Designing an antibody Fv against a Strongyloidea Myb-like DNA-binding domain protein

The starting design is an antibody Fv that sits across the helices and a connecting loop of its target, a Myb-like DNA-binding domain protein from Strongyloidea. All structures and outcomes here are computed predictions, and none comes from a laboratory measurement.

Target sequence: MARVLNRTAQDVTTMAGKLKHMKQTFVEWTQTEQKQLEAALQQFPKGCEERWDKIAAAVPTKTKEQCQQRLKELVELVRRKKAGKT

Starting design: VH: QVQLVQSGGEVKKPGASVKVSCKASGYNFTYNPISWVRQAPGQGLEWMGWINPLFRTTKYAQKVQGRVSMTIDTHTSTANMELRSLRSDDTAVYYCAKGDITIEDETLSYSIDVWGQGTTVTVSS VL: DVVMTQSPLSLPVTLGQPASISCRSSQSFVYSGGNRYLSWFQQRPGQSPRRLIYKVSNRASGVPDRFSGSGSGTDFTLKISRVEAEDVGVYYCMQNFQSTYTFGGGTKVEIK

Predicted starting complex, target first:
């Protein structure tokens, strides 16, 4: 089915484009900042009132938006690990 | 098969340092944290810290902070834990353990799954 | 820091009978993410620990189905539906919270 193949190819191309854009806007994270974020993500789990404001307060050198973007990057790193990529 | 093989047991005097090695095989060493856990004779398990090559972080338990260093050598797939200024209450079996990281529903979780065989460190005068 | 309290410290059991081990955390895990932080390990005499249960109720690979985990909030339970001789050992709960691991004090299971 040509339409099925075209939809599948278009979906893969779109996802690849989004991943490349995210990498091009990557913000540098120090070990200290990374550990602060990791602890805050666990201290203030999903469902916590004002979660991202509290997380950003725990990582004072980053904005709320930068913390949210970092979580997306960590999700992708873990997904790549599960796929066996070096 | 995932396998962690540790260095042999050691006898140390108070004030010395010990370095315990942990060689990993059967998985990609750079994608999984290594935790160190110790067990004093007749006692329970006590977490000492982890080193996480994926996120490039280390964390030490407060009780050993300042006396411990955890490193990895990716060429030899070896993790090392060094404990300095040894005291008699550091006598224990020291385990390395392979961890894993999951992020599900925006929730970060760490686990411990495969353990090494343990390394006995005895600190006596 | 989170404190994990296990009970009982010692659990003598009869072969073929059920056993139940309790683990209580000093902090609540009522949010969905919190339930993912609890694991159970078995340490047979003279051996390294091995993982039995992760994320509260998931059996690790190769673990017999007589082992089950349950719980929420602050209270968690490991059950052995029918104890076998090979189940002798010390059982530990463990919680990962704020990037630290905390073990319970252990429960020694013995055949009486």
């Amino acid at each position: 089915m040509a339409r099925v193949l075209n939809r599948t190819a278009q979906d893969v191309t779109t996802m690849a484009g989004k991943l490349k854009h995210m990498k091009q806007t990557f913000v540098e994270w120090t070990q200290t900042e990374q550990k602060q974020l990791e602890a805050a993500l666990q201290q203030f789990p999903k469902g916590c009132e004002e979660r991202w404001d509290k997380i950003a307060a725990a990582v004072p050198t980053k904005t709320k938006e930068q913390c949210q973007q970092r979580l997306k990057e960590l999700v992708e790193l873990v997904r790549r690990k599960k796929a066996g990529k070096t | 098969q995932v396998q962690l093989v540790q260095s042999g047991g050691e006898v140390k005097k108070p004030g010395a340092s010990v370095k315990v090695s942990c060689k990993a095989s059967g998985y990609n060493f750079t994608y999984n944290p290594i935790s160190w856990v110790r067990q004093a004779p007749g006692q329970g398990l006590e977490w000492m810290g982890w080193i996480n090559p994926l996120f490039r972080t280390t964390k030490y338990a407060q009780k050993v902070q300042g006396r411990v260093s955890m490193t990895i050598d990716t060429h030899t797939s070896t993790a090392n834990m060094e404990l300095r200024s040894l005291r008699s209450d550091d006598t224990a079996v020291y385990y390395c353990a392979k961890g894993d990281i999951t992020i599900e529903d925006e929730t970060l979780s760490y686990s411990i799954d495969v353990w090494g065989q343990g390394t006995t460190v005895t600190v006596s005068s | 820091d989170v404190v994990m309290t296990q009970s009982p410290l010692s659990l003598p059991v009869t072969l073929g009978q059920p056993a139940s081990i309790s683990c209580r955390s000093s902090q609540s895990f009522v949010y969905s993410g919190g339930n993912r932080y609890l694991s159970w390990f078995q340490q047979r005499p003279g051996q390294s620990p091995r993982r039995l249960i992760y994320k509260v109720s998931n059996r690790a690979s190769g673990v017999p189905d007589r082992f089950s985990g349950s719980g929420s909030g602050t209270d968690f339970t490991l059950k052995i539906s029918r104890v076998e001789a090979e189940d002798v050992g010390v059982y530990y709960c463990m919680q990962n919270f704020q990037s630290t691991y905390t073990f319970g004090g252990g429960t020694k299971v013995e055949i009486k």

Numbering is sequential along each chain shown. Antibody residues are marked HC for the heavy chain or LC for the light chain, and residues without either mark belong to the target.

In CDR-H2, HC L54 and HC F55 cover a hydrophobic patch formed by the target's L74, L77 and V78, while HC T57 and HC T58 meet a polar stretch around Q31 and K35. From CDR-H3, HC I103 rests against L71, L74, V75 and V78, and HC D100, HC D105 and HC E106 form salt bridges with K81, K46 and R51, respectively. HC Y31 reaches the target's C-terminal end, and the light chain gathers around Q42, Q43 and P45.

Each trial is built on the incumbent, the best design up to that point, and is judged against it.

What happens when HC N28T and HC Y31N are made together in CDR-H1?

Predicted binding is essentially unchanged, so the starting design remains the incumbent. HC Y31 lies against K81, K85 and T86 and hydrogen bonds to the backbone of the latter two, whereas asparagine retains only K81. HC T28 gives up a faint contact with the same tail. The HC D100 salt bridge also goes, while HC L54 picks up K81. The hold on the tail therefore seems dispensable.

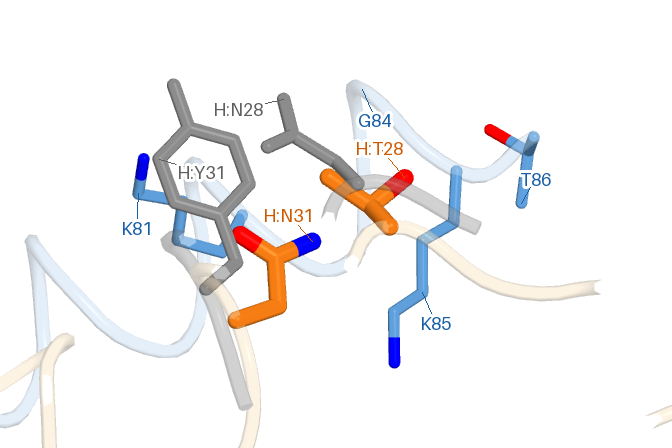
HC Y31N and HC N28T, with old side chains in gray, new ones in orange, and target K81, G84, K85 and T86 in blue. Dashes in these pictures mark polar contacts in a single prediction; only those that persist from model to model count as bonds in the text.

How does the design respond to HC I101F with HC Y110N in CDR-H3?

The pair is predicted to diminish binding and is set aside. HC I101 skims V78, K81 and K82, and the bulkier phenylalanine only brushes V78. HC N110 lacks the tyrosine's hydrogen bond to E38. The HC D100 salt bridge disappears and CDR-H2 contacts rearrange, so the loss has several possible sources.

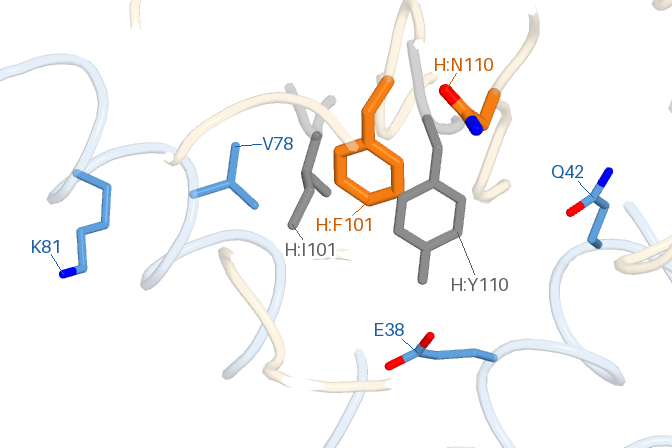
HC I101F and HC Y110N with target E38, Q42, V78 and K81.

What comes of combining HC Y31N with HC Y110I?

This is a predicted gain, and both mutations enter the incumbent. HC N31 again keeps only K81, and HC I110 loses the bond to E38 without finding another steady partner. Elsewhere, HC L54 gains K81, HC T57 settles against E38, and the HC R56 backbone bonds to Q31, at the cost of some other CDR-H2 contacts.

Much the same rearrangement accompanies the previous trial's loss, although here the HC D100 salt bridge survives. The contacts do not clearly explain the gain, and neither mutation can be credited alone.

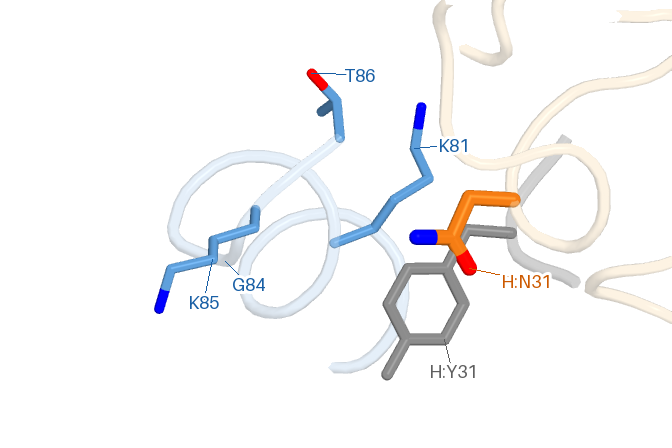
HC Y31N beside target K81, G84, K85 and T86.

What do HC I103N and HC T107I do in CDR-H3?

They bring a large predicted loss, and the incumbent stands. The pose shifts: HC N103 leaves the isoleucine's place on L71, L74, V75 and V78 to lie against V78 and K82. HC I107, where threonine only grazed K46, moves onto L74, V75 and V78. HC F55 loses V78, and HC E106 loses L71 and its backbone bond to R51. A plausible reading is that the hydrophobic patch disfavors a polar amide and draws in the new isoleucine, displacing the loop.

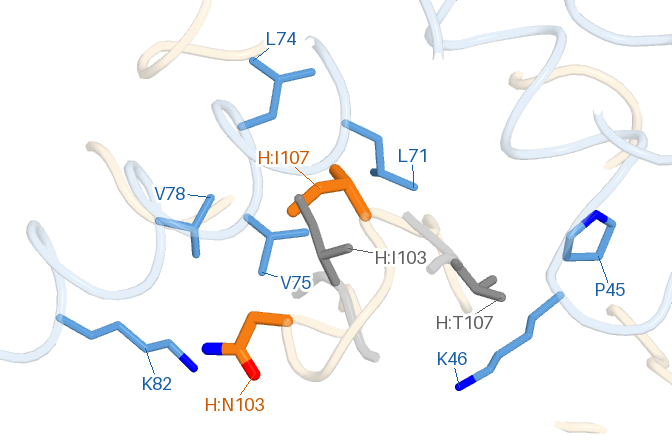
HC I103N and HC T107I with target residues including K46, L71, L74, V75, V78 and K82.

What if HC F55Y is paired with LC Y101F in CDR-L3?

Binding is predicted to diminish sharply, and neither mutation is kept. In the incumbent, HC F55 touches E38, L74, L77 and V78, while LC Y101 just reaches Q42. The variant cannot be placed reliably, so its contacts are unknown. Burying a hydroxyl among nonpolar side chains may be costly, but this trial does not separate the mutations.

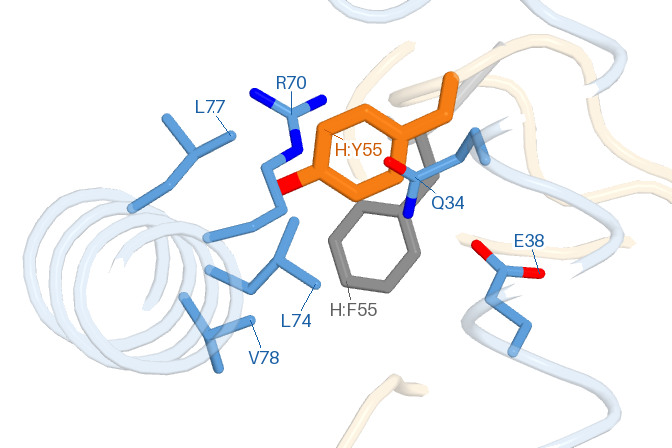
HC F55Y with target Q34, E38, R70, L74, L77 and V78.

How do HC F55S and HC T57Q fare in CDR-H2?

The predicted loss is large, leaving the incumbent in place. Again no dependable pose emerges. Serine is probably too small and polar to cover L74, L77 and V78 as the phenyl ring does. The longer glutamine may also fit poorly where HC T57 nestles against Q34, K35 and E38.

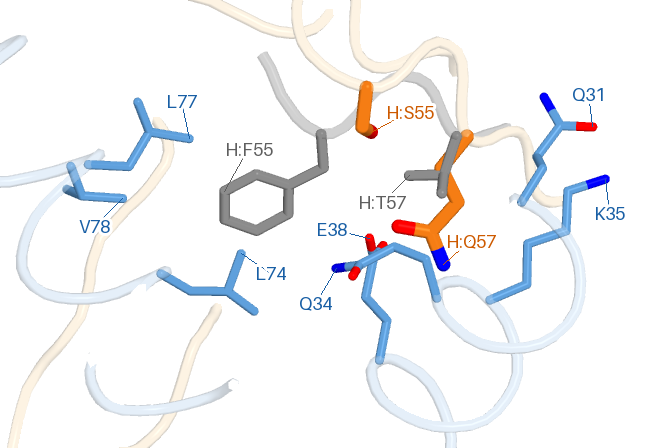
HC F55S and HC T57Q laid onto the earlier design's pose, with target Q31, Q34, K35, E38, L74, L77 and V78.

What is the effect of HC T57S alone?

It is predicted to diminish binding, so threonine stays. Serine preserves the hydrogen bond to E38 but loses the close fit against Q34, K35 and E38. Since the two residues differ by just a methyl group, that group appears to supply useful packing even on this polar surface.

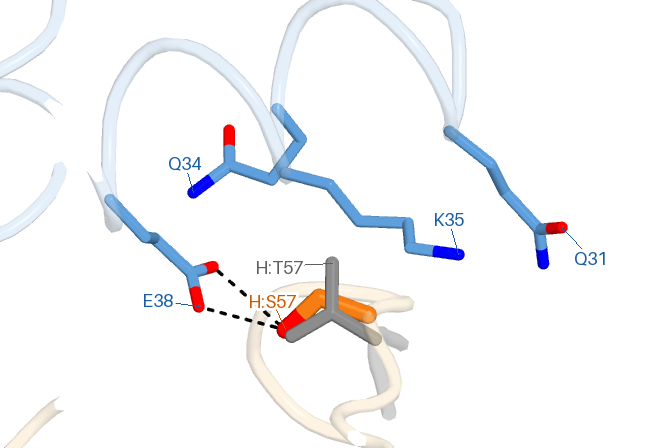
HC T57S beside target Q31, Q34, K35 and E38.

Where does HC L54M with HC T102Y leave the design?

Predicted binding holds about level, and the pair is not adopted. The flexible methionine keeps leucine's contacts with L77 and K81 and adds V78. At HC position 102, tyrosine only grazes K82, as threonine does. A wider set of contacts need not bring a predicted gain.

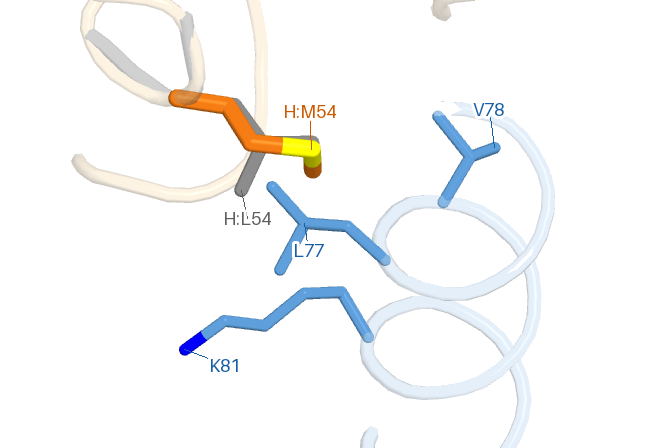
HC L54M with target L77, V78 and K81.

What follows from HC T58E in CDR-H2?

The mutation is predicted to boost binding and joins the incumbent. Threonine offers K35 a hydrogen bond, whereas glutamate forms a salt bridge with it and also hydrogen bonds to Q31. Farther away, LC Y31 gains contact with G47. This gain belongs to a single mutation, probably because a longer, negatively charged side chain complements the lysine while reaching the glutamine one helical turn away.

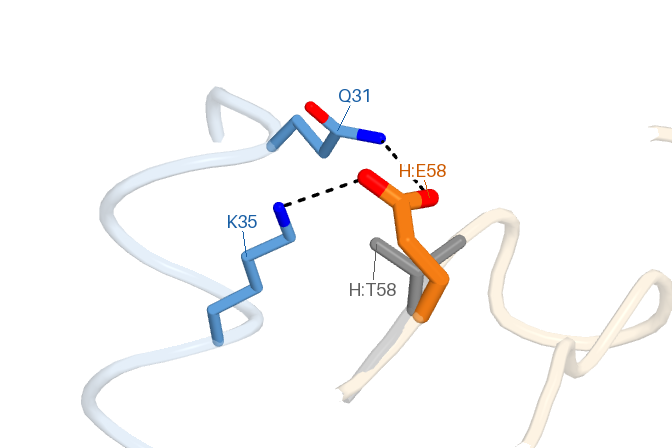
HC T58E with target Q31 and K35.

How does HC D105V combine with LC Y101F?

The result is a predicted loss, and both are dropped. Valine still lies against K46 but cannot complement its positive charge as aspartate can. LC F101 loses the tyrosine's marginal contact with Q42, and LC Y31 lets go of G47. Removing polar groups beside these polar partners is a possible cause, though either mutation could be responsible.

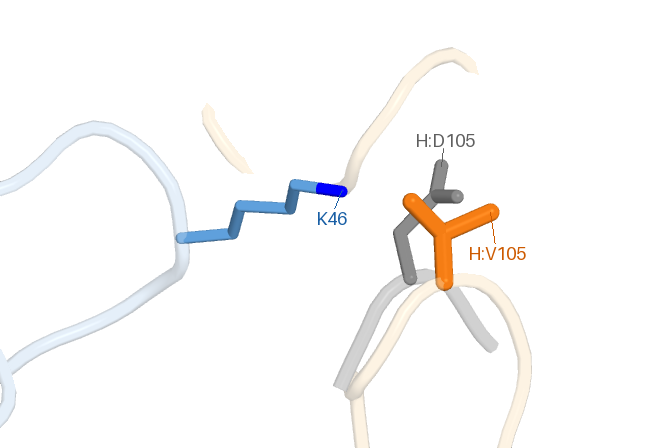
HC D105V next to target K46.

What about HC N28T together with HC I101V?

There is no appreciable predicted change, so the incumbent carries on. HC T28 trades asparagine's packing against T86 for a hydrogen bond to its backbone. HC I101 rests on V78 and bonds to K82 through its own backbone, while the shorter valine scarcely reaches either. HC I103 picks up V78, which may compensate in part.

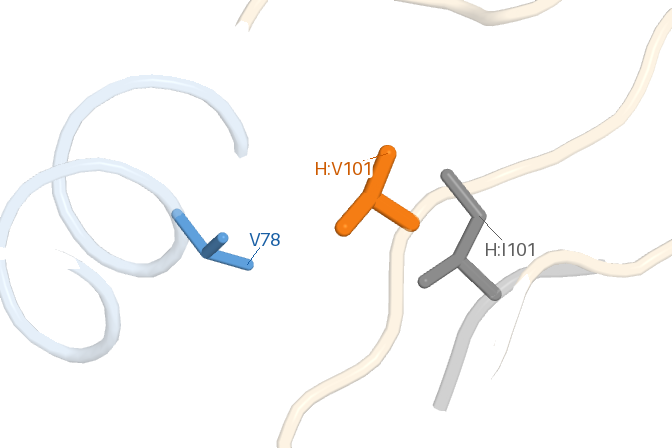
HC I101V next to target V78.

What happens with phenylalanine in place of two leucines, HC L54F and HC L108F?

These mutations are predicted to diminish binding and are not retained. HC F54 meets L77, V78 and K81 just as leucine does, and HC F108 keeps E38 while adding L41. The contacts do not account for the loss, although the rigid rings may fit less comfortably.

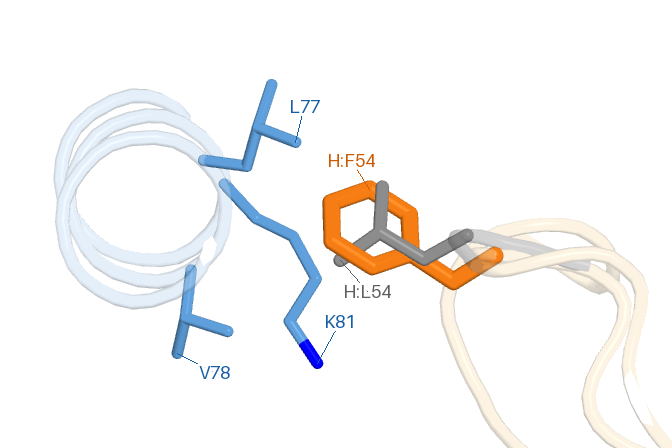
HC L54F with target L77, V78 and K81.

How does CDR-H2 respond to HC F55Y with HC T57Y?

A large predicted loss rules the pair out. With no trustworthy pose, it is unclear what survives of the HC F55 contacts on the hydrophobic patch or the HC T57 bond to E38. Every variant replacing HC F55 shows a large predicted loss, suggesting a need for an unmodified phenyl ring, but each also carries a second mutation.

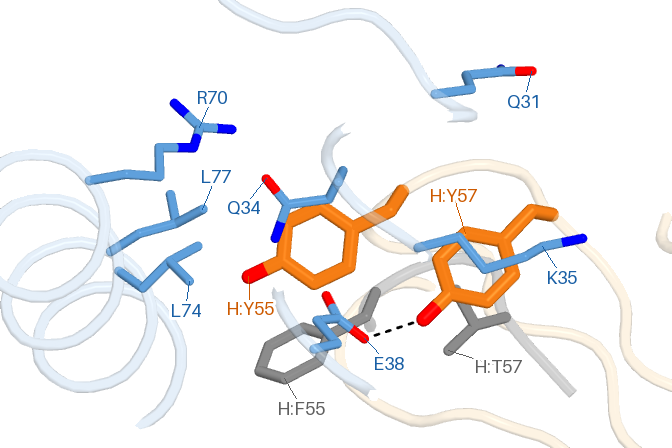
HC F55Y and HC T57Y with target Q31, Q34, K35, E38, R70, L74 and L77.

What does LC F97P do in CDR-L3?

It produces a predicted loss, and phenylalanine is kept. The aromatic ring lies against P45 in the target's loop, whereas proline makes no lasting contact, though HC I103 gains V78. Aromatic rings often stack well on prolines, so losing that pairing is a likely cause. The new proline may also restrict the antibody's backbone.

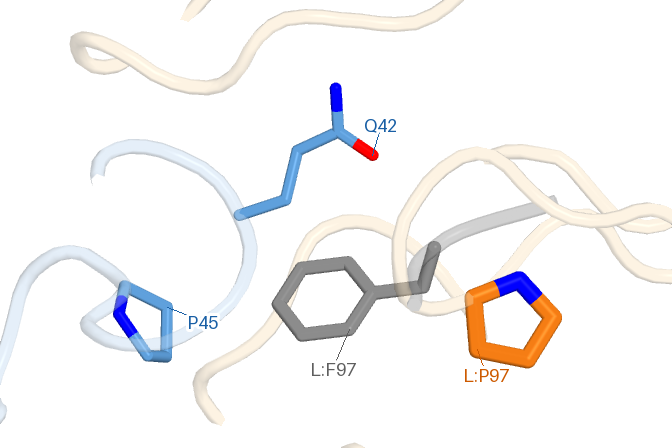
LC F97P with target Q42 and P45.

How does the design fare with HC L54I in CDR-H2 and HC I101S in CDR-H3?

Binding is predicted to diminish, and the incumbent stays as it is. Isoleucine at HC 54 branches closer to the backbone than leucine, and it keeps L77 and K81 but loses V78. The small, polar HC S101 only skims V78 and K82, giving up the packing on the first and the backbone hydrogen bond to the second. Elsewhere, HC I103 gains V78 and HC L108 gains Q42, while LC Y31 loses G47. With two side chains now drawing back from V78, HC I103 may be unable to make up the nonpolar cover, though the trial does not show which mutation matters more.

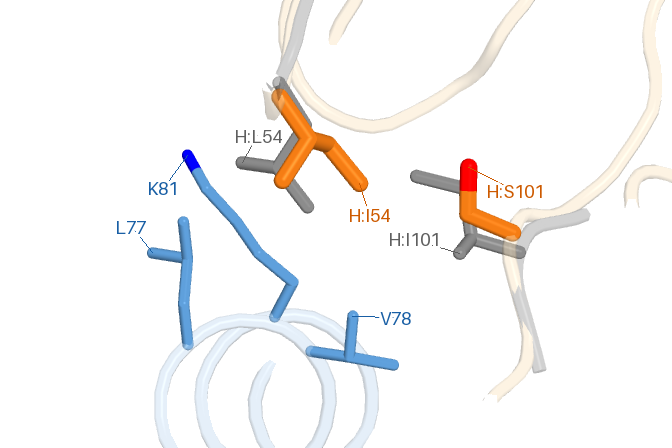
HC L54I and HC I101S with target L77, V78 and K81.

What comes of LC S99T and LC T100P in CDR-L3?

Together they are predicted to boost binding, and both are carried forward. LC S99 hardly reaches Q42, but threonine presses against it and hydrogen bonds to it through both side chain and backbone. LC position 100 has no steady target contact before or after. HC F55 loses E38, and LC Y31 loses P45. The closer hold on Q42 plausibly explains the gain, with proline perhaps shaping the loop, but their contributions cannot be separated.

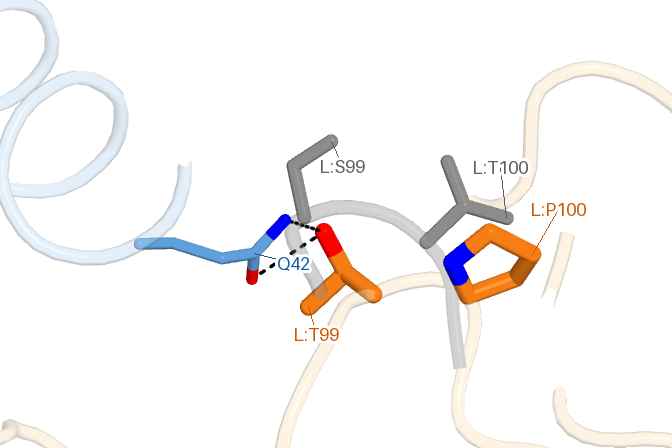
LC S99T and LC T100P with target Q42.

The best design overall carries HC Y31N, HC T58E, HC Y110I, LC S99T and LC T100P. It shows a large predicted gain over the start, and its interface is modelled with confidence.

Final design: VH: QVQLVQSGGEVKKPGASVKVSCKASGYNFTNNPISWVRQAPGQGLEWMGWINPLFRTEKYAQKVQGRVSMTIDTHTSTANMELRSLRSDDTAVYYCAKGDITIEDETLSISIDVWGQGTTVTVSS VL: DVVMTQSPLSLPVTLGQPASISCRSSQSFVYSGGNRYLSWFQQRPGQSPRRLIYKVSNRASGVPDRFSGSGSGTDFTLKISRVEAEDVGVYYCMQNFQTPYTFGGGTKVEIK

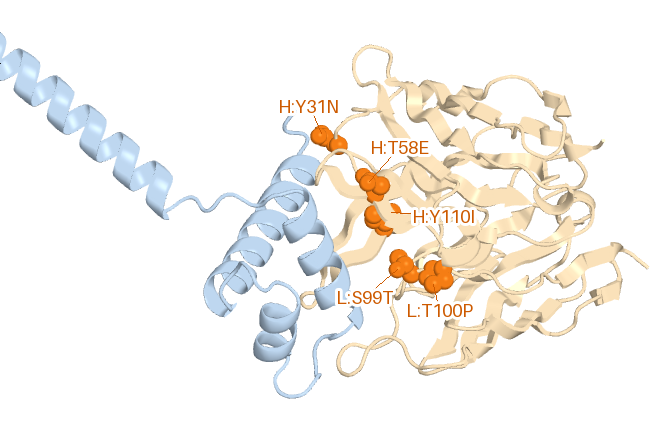
The whole final complex, with the target in pale blue, the antibody in pale orange, and side chains that differ from the start as orange spheres.

What, then, does this target want from a binder?

The predictions favor nonpolar cover for the helix face bearing L71, L74, V75, L77 and V78. That means phenylalanine at HC 55, isoleucine at HC 103, leucine or methionine at HC 54, and isoleucine or valine at HC 101.

Around that core, they favor acidic side chains facing the target's positive charges: HC E58 at K35, HC E106 at R51 and, less certainly, HC D105 near K46. Threonine suits HC 57 beside E38 and LC 99 beside Q42, where it both packs and hydrogen bonds, the latter tested only alongside LC P100. An aromatic ring at LC 97 suits P45. The tyrosines at HC 31 and HC 110 appear unnecessary.

The predictions argue against serine at HC 57 and proline at LC 97. On the evidence of paired mutations, they also disfavor polar groups at HC 55 or HC 103, a competing hydrophobic residue at HC 107, isoleucine at HC 54 with serine at HC 101, and phenylalanines at HC 54 and HC 108 together.